A phenylalanine on a helix of the target, a JAB domain-containing protein from Bacillaceae, lay where several loops of an antibody Fv met. Around it were a patch of hydrophobic side chains and a scattering of polar and charged ones.

Target sequence: MQRADTFIMKKEVYLEMINCCRQKLPLEGCGLISGREGFGETLWCLPDSSISQSMFYISQDTLFSVVKQIEKRNEKLTGVFHSHPTTPAYPSSYDIRNNPYSHLAYLIVSFKKSEPDVGIFKIINQKHVSPLKIKVV

Starting antibody: VH: EVQLLESGGRLVQPGGSLTLSCAASGFTIRYGIISWLRQAPGKGLEWVSGIFGVFEATYYAASVKGRFTISRDNSKNTLYLQMNSLTADDTAVYYCAKASSKSNSGFSPGYWGQGTLVTVSS VL: DIQMTQSPSTLSASVGDRVNITCRASQSVRNFLAWYQQKPGKAPKFLMYKYSTLATGVPSRFSGSGSGTEFTLTISSLQPDDFATYYCQHGFNYPPTFGQGTKVEIK

The two are predicted to dock like this:
Amino acid sequence: MQRADTFIMKKEVYLEMINCCRQKLPLEGCGLISGREGFGETLWCLPDSSISQSMFYISQDTLFSVVKQIEKRNEKLTGVFHSHPTTPAYPSSYDIRNNPYSHLAYLIVSFKKSEPDVGIFKIINQKHVSPLKIKVV
Amino acid sequence: EVQLLESGGRLVQPGGSLTLSCAASGFTIRYGIISWLRQAPGKGLEWVSGIFGVFEATYYAASVKGRFTISRDNSKNTLYLQMNSLTADDTAVYYCAKASSKSNSGFSPGYWGQGTLVTVSS
Amino acid sequence: DIQMTQSPSTLSASVGDRVNITCRASQSVRNFLAWYQQKPGKAPKFLMYKYSTLATGVPSRFSGSGSGTEFTLTISSLQPDDFATYYCQHGFNYPPTFGQGTKVEIK
């Protein structure tokens, strides 16, 4: 059972997300998270250095290929993530204004400090940023 | 070949409601980035609403937000625009459009239908 | 919202002329700029994206330049088929917006 203020994800998915973003430094990494019942069960690291501030910049062919694979696994999108190589784990004004994904967890991995920091949010009506709790299982 | 065919435009009284349809072929609407745009007689183009099929994400221009609803029926490969509380300012040719996969933006339509005329008049 | 302003609003030209249409954005749209051609009674035609990349089937007499806030569409030698209204459009962020249009008329 998933609480409305908590995003539950597998430990291996959490670690994969960090590694996906770390391998892209000094550029931003980005990707998708899928699962059943709103959980983070599978990580999808997107292969290029596209700017991930909005899904509008990601290759449509790559994105659609990944979504087809998610559906083949009987999963649904549950989150989107990207990294901030030098800024905090909080959505930028651009991220907030351009986010239509009120139903997805919005994850930001920051490498500003020596230890990666992860912020998780819901962005509602392209204005309101609501932090989520994370539970790694 | 991508094709888009709008229908449902007609004369409607102010305050009335109308549903437009856009039948798509040559691609699967579930995976498309599809928009409605409009052009008032003798005027320029205005983006109205869009849907990112894979993310259940919808967008609306400020002028129509709360009055218009974009939706789709994947089994019919068809996009809809429900228009409520219509005023004379909504009089326009309405176009259904799909982003090209070659474009660097999903907000830039690459394929357009022929349009359907909506007239809001007493 | 980002405002897109075109100039001129109307342009009179002869077949063979070089034509320039300018589009200015109220803030940077980086390279997310598209151009459309529209003839009376017809749907717009996708002409150019990424400010300078021609859409499929567009003749090489069309070219684009600029970046950031100022962009130019050029027709190097105007042909009869090119008399139309041209729109610029940014696809940088929500909401996308169009310029008011530039009508290219026969002189």

All the structures here were computed, so every effect on binding is a prediction and not a measurement. Numbering runs sequentially along each chain, with no antibody scheme applied. Antibody residues carry VH or VL, and unprefixed residues belong to the target.

That phenylalanine, F56, initially touched VH F52, VH Y59 and VH F107. Nearby, VH F55 lay against L32, L63, L77 and Y101, while the light chain reached Y57, Y94, R97 and N98. Each candidate was made from the best design so far, called the template.

## Candidate 1: VH R30S + Y59F

The double mutation VH R30S + Y59F was predicted to bind worse than the starting design. In CDR-H1, VH R30 had formed a salt bridge with E71, and in CDR-H2, VH Y59 had rested against F56 and P100. The mutant could not be placed reliably, so the cost may have come from the missing charge, the missing hydroxyl or both.

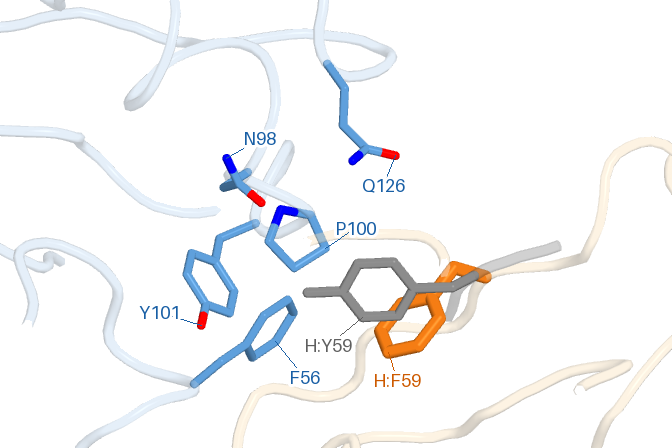
VH Y59F, with the old side chain in gray, the new one in orange, and target residues including F56, N98 and P100 in blue. The close-ups each come from a single predicted structure, whose polar contacts are dashed; the description keeps to bonds found in a majority of the models.

## Candidate 2: VH G53A

With VH G53A, predicted affinity was far higher, and this became the template. Neither glycine nor alanine at this CDR-H2 position kept a steady contact with the target, but neighboring VH F52 gained packing against L63 and F64. Alanine restricts the backbone more than glycine does, so it may have held the loop in a shape that presented that ring better.

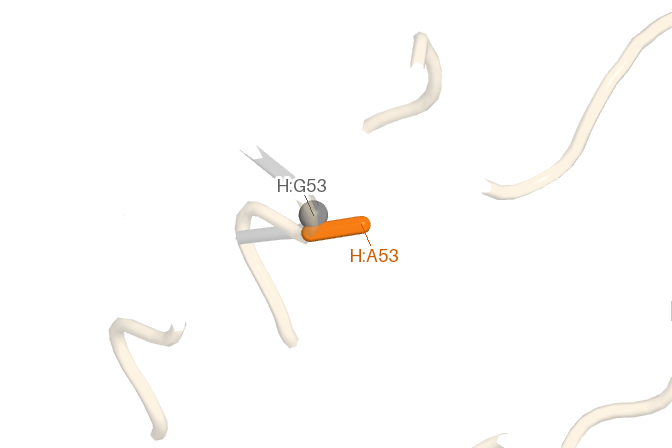
VH G53A, with no target residue near enough to be drawn.

## Candidate 3: VH E56I

VH E56I was predicted to diminish binding sharply. The CDR-H2 glutamate had only grazed H103, and the isoleucine variant had no dependable bound structure. So light a contact does not explain so large a loss.

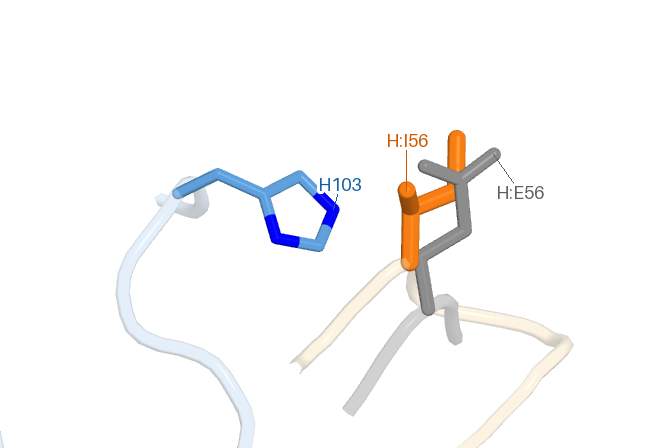
VH E56I beside target H103.

## Candidate 4: VH F55Y

The predicted effect of VH F55Y was strongly negative. This CDR-H2 phenylalanine had nestled among L32, L63, L77 and Y101, whereas the position of the tyrosine was uncertain. A buried hydroxyl needs a hydrogen-bond partner and extra room, and this greasy pocket may have offered neither.

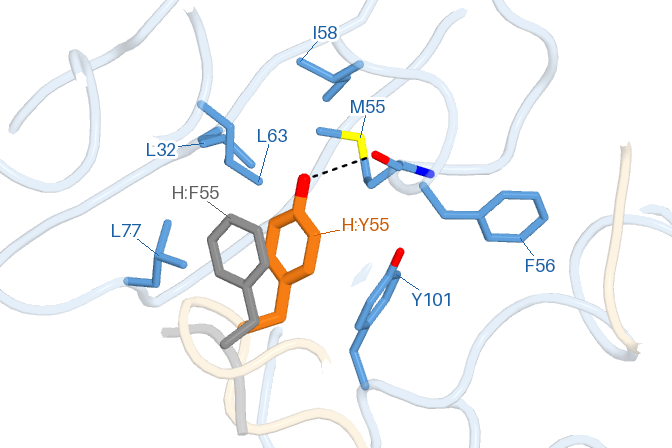
VH F55Y among target residues including L32, L63, L77 and Y101.

## Candidate 5: VL G91R + Y94E

Predicted affinity was lower with VL G91R + Y94E, both in CDR-L3. The arginine only brushed F56, where glycine had made no lasting contact. The glutamate skimmed N98 and Q126 without the tyrosine's backbone hydrogen bond to N98. Farther away, VH F52 lost L63 and F64, and VH V54 traded F64 for L63. Either new charge could have disturbed how the antibody sat.

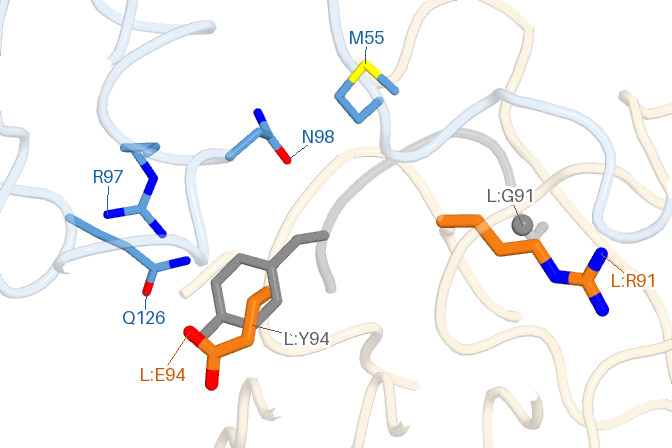
VL G91R + Y94E with target M55, R97, N98 and Q126.

## Candidate 6: VH Y31K + F52S

VH Y31K + F52S was predicted to bind far worse. In CDR-H1, VH Y31 had leaned on K68 and hydrogen-bonded to E71, while VH F52 had covered L63 and F64. No trustworthy arrangement emerged for the mutant. Removing both rings probably stripped away useful packing, though their shares could not be separated.

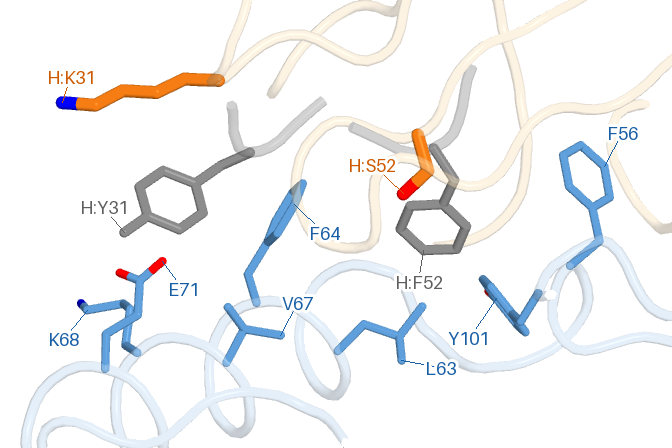
VH Y31K + F52S with target residues including L63, F64, K68 and E71.

## Candidate 7: VH F52N

The single mutation VH F52N had a negative predicted effect. Phenylalanine had packed against L63 and F64, but asparagine held no consistent contact, and VH V54 also lost F64. A small polar amide appeared to be a poor substitute for a broad ring against this hydrophobic helix face.

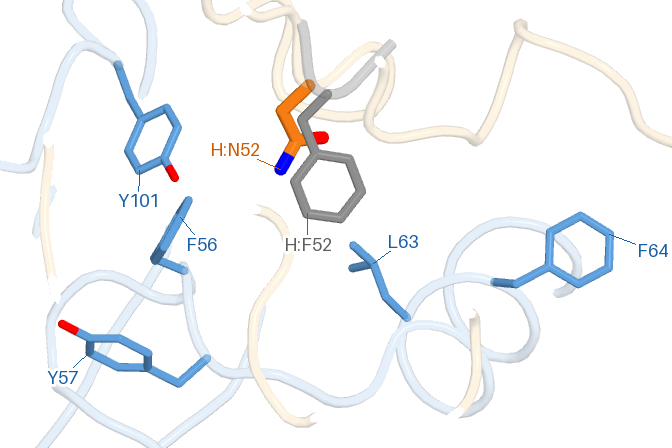
VH F52N with target F56, Y57, L63, F64 and Y101.

## Candidate 8: VL Y94F

VL Y94F was predicted to boost binding and was carried forward. The template's tyrosine had a backbone hydrogen bond to N98. Phenylalanine kept it, and also made a backbone hydrogen bond and a packing contact with R97. Elsewhere, VH Y59 gained packing against N98, and VL R30 against I51. Dropping the hydroxyl may have let the ring settle along the nonpolar part of R97.

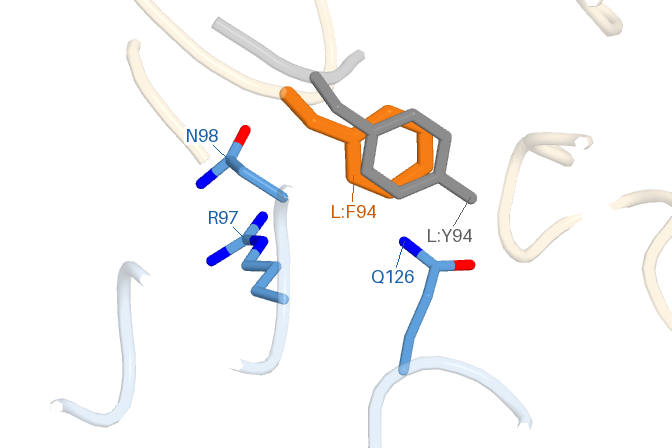
VL Y94F with target R97, N98 and Q126.

## Candidate 9: VL F92L

Predicted affinity was about the same with VL F92L, so the template stayed. Both residues at this CDR-L3 position made a backbone hydrogen bond to Y57, and VH F55 picked up a contact with L104. A bond made through the main chain need not depend on a ring, which probably explains the tolerance.

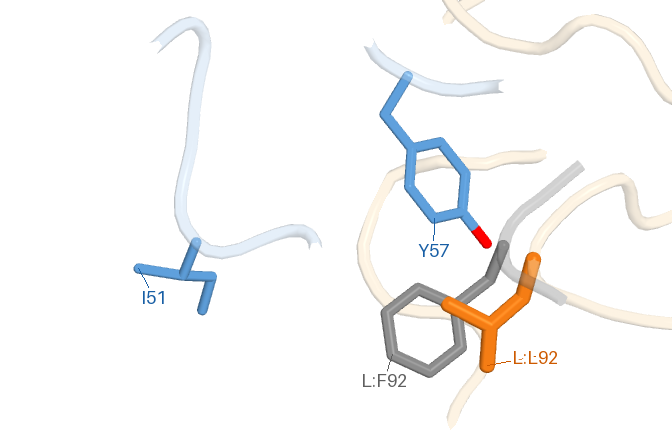
VL F92L with target I51 and Y57.

## Candidate 10: VH V54S

VH V54S was predicted to bind much worse. The CDR-H2 valine had sat against F64 and V67, and the serine variant could not be positioned with confidence. Serine is smaller and polar, so it likely failed to cover the nonpolar surface that valine's methyl groups had matched.

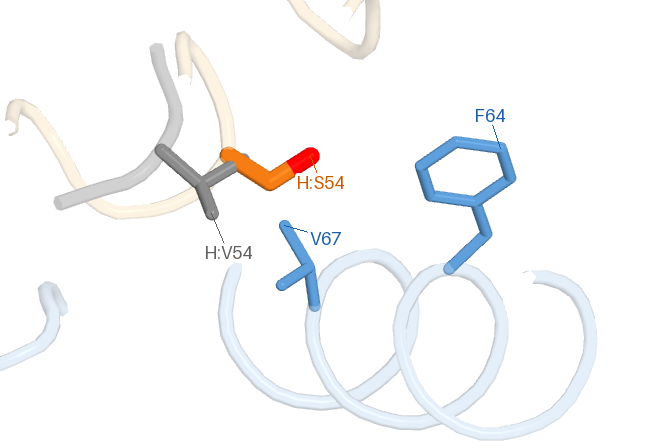
VH V54S with target F64 and V67.

## Candidate 11: VH F55L

VH F55L lowered predicted affinity. Phenylalanine had reached L32, M55, L63, L77, V80 and Y101. Leucine retained only M55 and Y101, while adding a backbone hydrogen bond to H103. VH F52 and VH V54 also lost F64, and VL F94 lost its packing against R97. Together with the tyrosine result, this suggested a pocket suited to a side chain that is both large and wholly nonpolar.

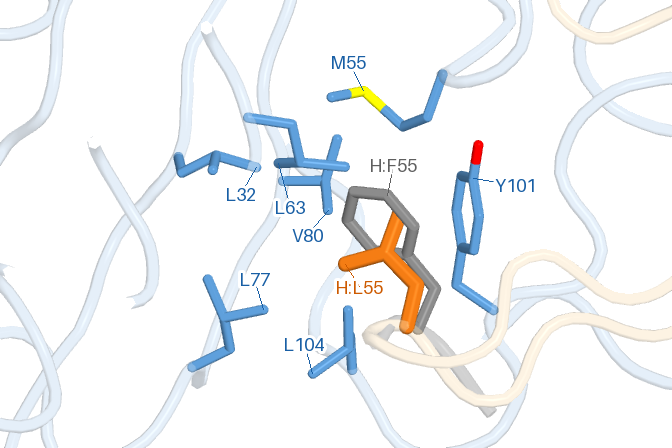
VH F55L among target residues including L32, M55, L63, L77, V80 and Y101.

## Candidate 12: VH I33S

For VH I33S, the predicted effect was large and negative. This CDR-H1 isoleucine had pressed against F56 and Q60, and the mutant gave no reliable picture of the complex. Serine probably lacked the hydrophobic bulk to fill the space beside the F56 ring.

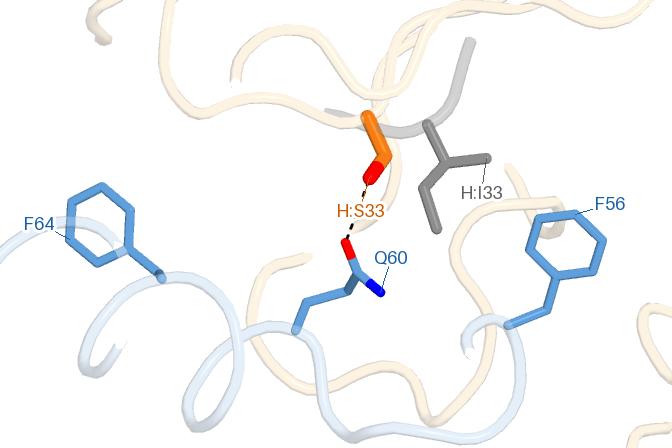
VH I33S with target F56, Q60 and F64.

## Candidate 13: VH Y59M

VH Y59M was predicted to diminish binding greatly. Tyrosine had packed against F56, N98 and P100 and hydrogen-bonded to the N98 backbone, but methionine kept only P100. VH Y31 lost K68 and VH F52 lost L63 and F64, although VH F55 gained a backbone hydrogen bond to H103 and VL F92 gained packing against target Y94. A flexible chain apparently could not replace a rigid ring with a polar tip.

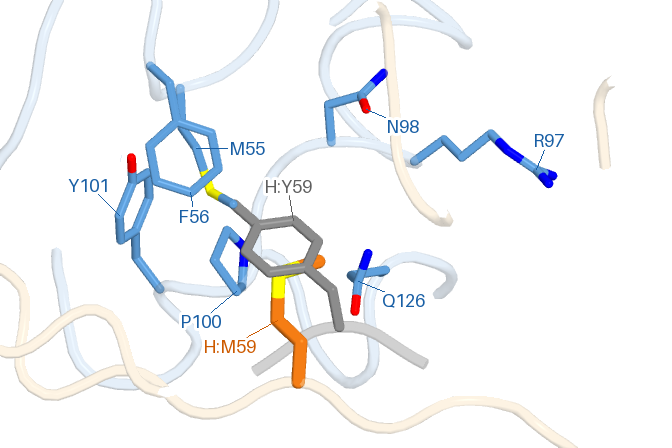
VH Y59M with target residues including F56, N98 and P100.

## Candidate 14: VH S101K + VL F32M

Predicted affinity was far lower with VH S101K + VL F32M. In CDR-H3, lysine only skirted Q60 and D61, as serine had. In CDR-L1, methionine kept the phenylalanine's contact with Y57 but lost I51.

VH I33 and VH F52 both came away from F56, and VH F52 from F64 too. Those losses may have outweighed new packing of VH Y31 against E71 and a backbone hydrogen bond from VH F55 to H103. Neither mutation was tested alone.

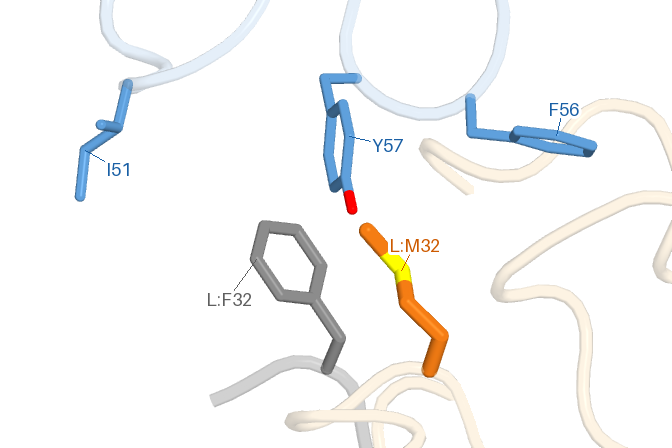
VL F32M with target I51, F56 and Y57.

## Candidate 15: VH K102Q + F107L

VH K102Q + F107L, both in CDR-H3, was predicted to bind better and became the template. Neither lysine nor glutamine at VH 102 touched the target steadily, and leucine at VH 107 met F56 as phenylalanine had. The contacts left the gain unexplained. A better fit beside F56 or the removal of a positive charge could have contributed.

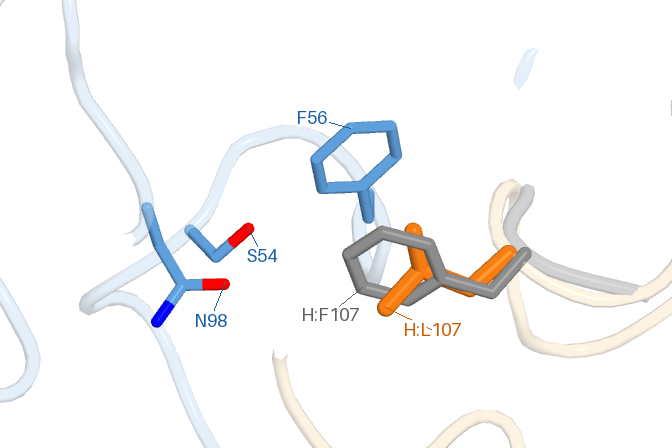
VH F107L with target S54, F56 and N98.

## Candidate 16: VH L107I + VL R30Y

The pairing VH L107I + VL R30Y had a strongly negative predicted effect. Isoleucine still touched F56, but the CDR-L1 tyrosine lost the arginine's packing against I51. VH F55 lost V80, VH A57 lost Y101, and VH Y59 lost its hydrogen bond to the N98 backbone, while VL F92 gained packing against target Y94. Either isoleucine's different branching or the new ring might have shifted the interface.

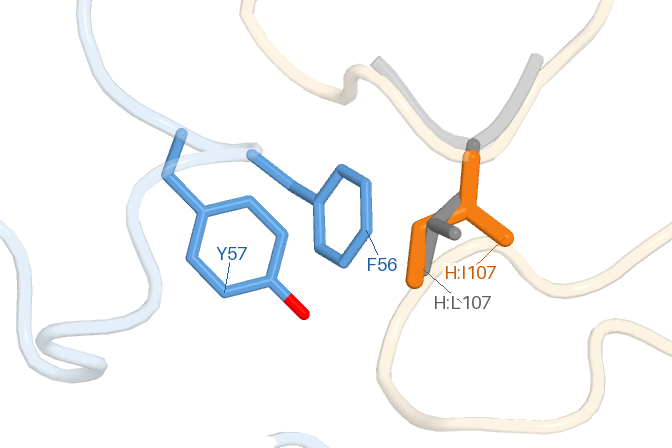
VH L107I with target F56 and Y57.

## Candidate 17: VL F32Y

VL F32Y left predicted binding essentially unchanged and was not kept. Tyrosine preserved the phenylalanine's packing against I51 and Y57, and VL F94 gained a contact with Q126. The ring seemed to do the work here, with room for a hydroxyl but no evident benefit from it.

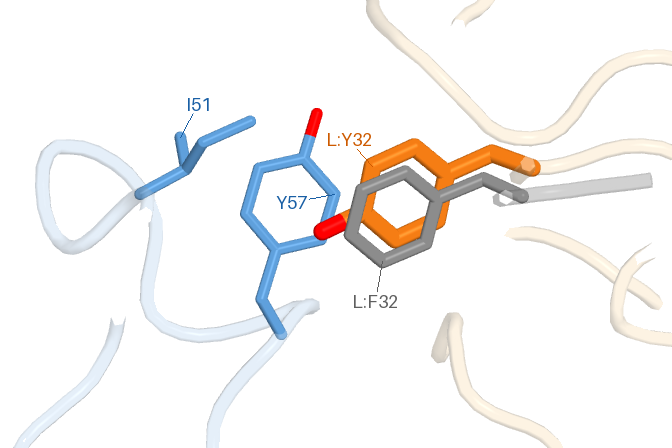
VL F32Y with target I51 and Y57.

## What the target favored

The best design was candidate 15, which carried VH G53A + K102Q + F107L and VL Y94F. It was predicted to bind far better than the starting antibody, with moderate confidence in the modeled interface.

Final antibody: VH: EVQLLESGGRLVQPGGSLTLSCAASGFTIRYGIISWLRQAPGKGLEWVSGIFAVFEATYYAASVKGRFTISRDNSKNTLYLQMNSLTADDTAVYYCAKASSQSNSGLSPGYWGQGTLVTVSS VL: DIQMTQSPSTLSASVGDRVNITCRASQSVRNFLAWYQQKPGKAPKFLMYKYSTLATGVPSRFSGSGSGTEFTLTISSLQPDDFATYYCQHGFNFPPTFGQGTKVEIK

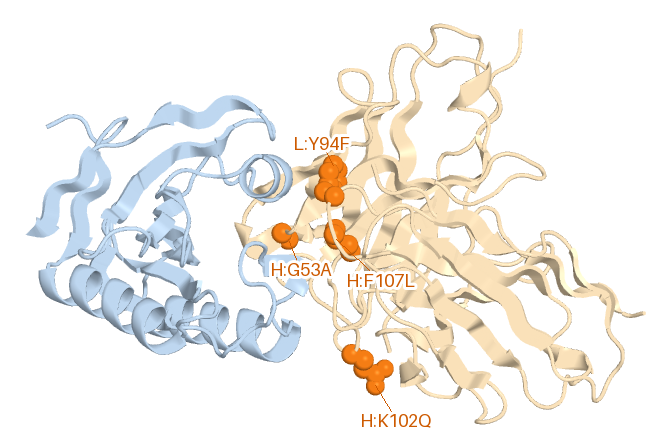
The final complex, with the target in pale blue, the antibody in pale orange, and side chains that differ from the start as orange spheres.

The predictions favored a hydrophobic core built on CDR-H2. Phenylalanine at VH 55 suited the pocket lined by L32, L63, L77 and Y101 better than tyrosine or leucine did. A ring at VH 52 and valine at VH 54 covered the helix around F64, apparently supported by alanine at VH 53. Around F56, the preferred set was isoleucine at VH 33, a hydrogen-bonding tyrosine at VH 59, and leucine at VH 107, whose predicted advantage was seen only alongside glutamine at VH 102.

On the light chain, the predictions preferred phenylalanine at VL 94, beside R97 and N98. They accepted phenylalanine or tyrosine at VL 32, and phenylalanine or leucine at VL 92. The polar links from VH R30 and VH Y31 to E71 persisted in the final model, though their individual value was never isolated.

The predictions argued against putting small polar residues in the hydrophobic core, trading the rings at VH 55 or VH 59 for nonaromatic chains, replacing VH E56 with isoleucine, and adding the pair of charges to CDR-L3. They favored keeping the nonpolar surface around F56 and F64 closely covered, with modest adjustments to the loops that covered it.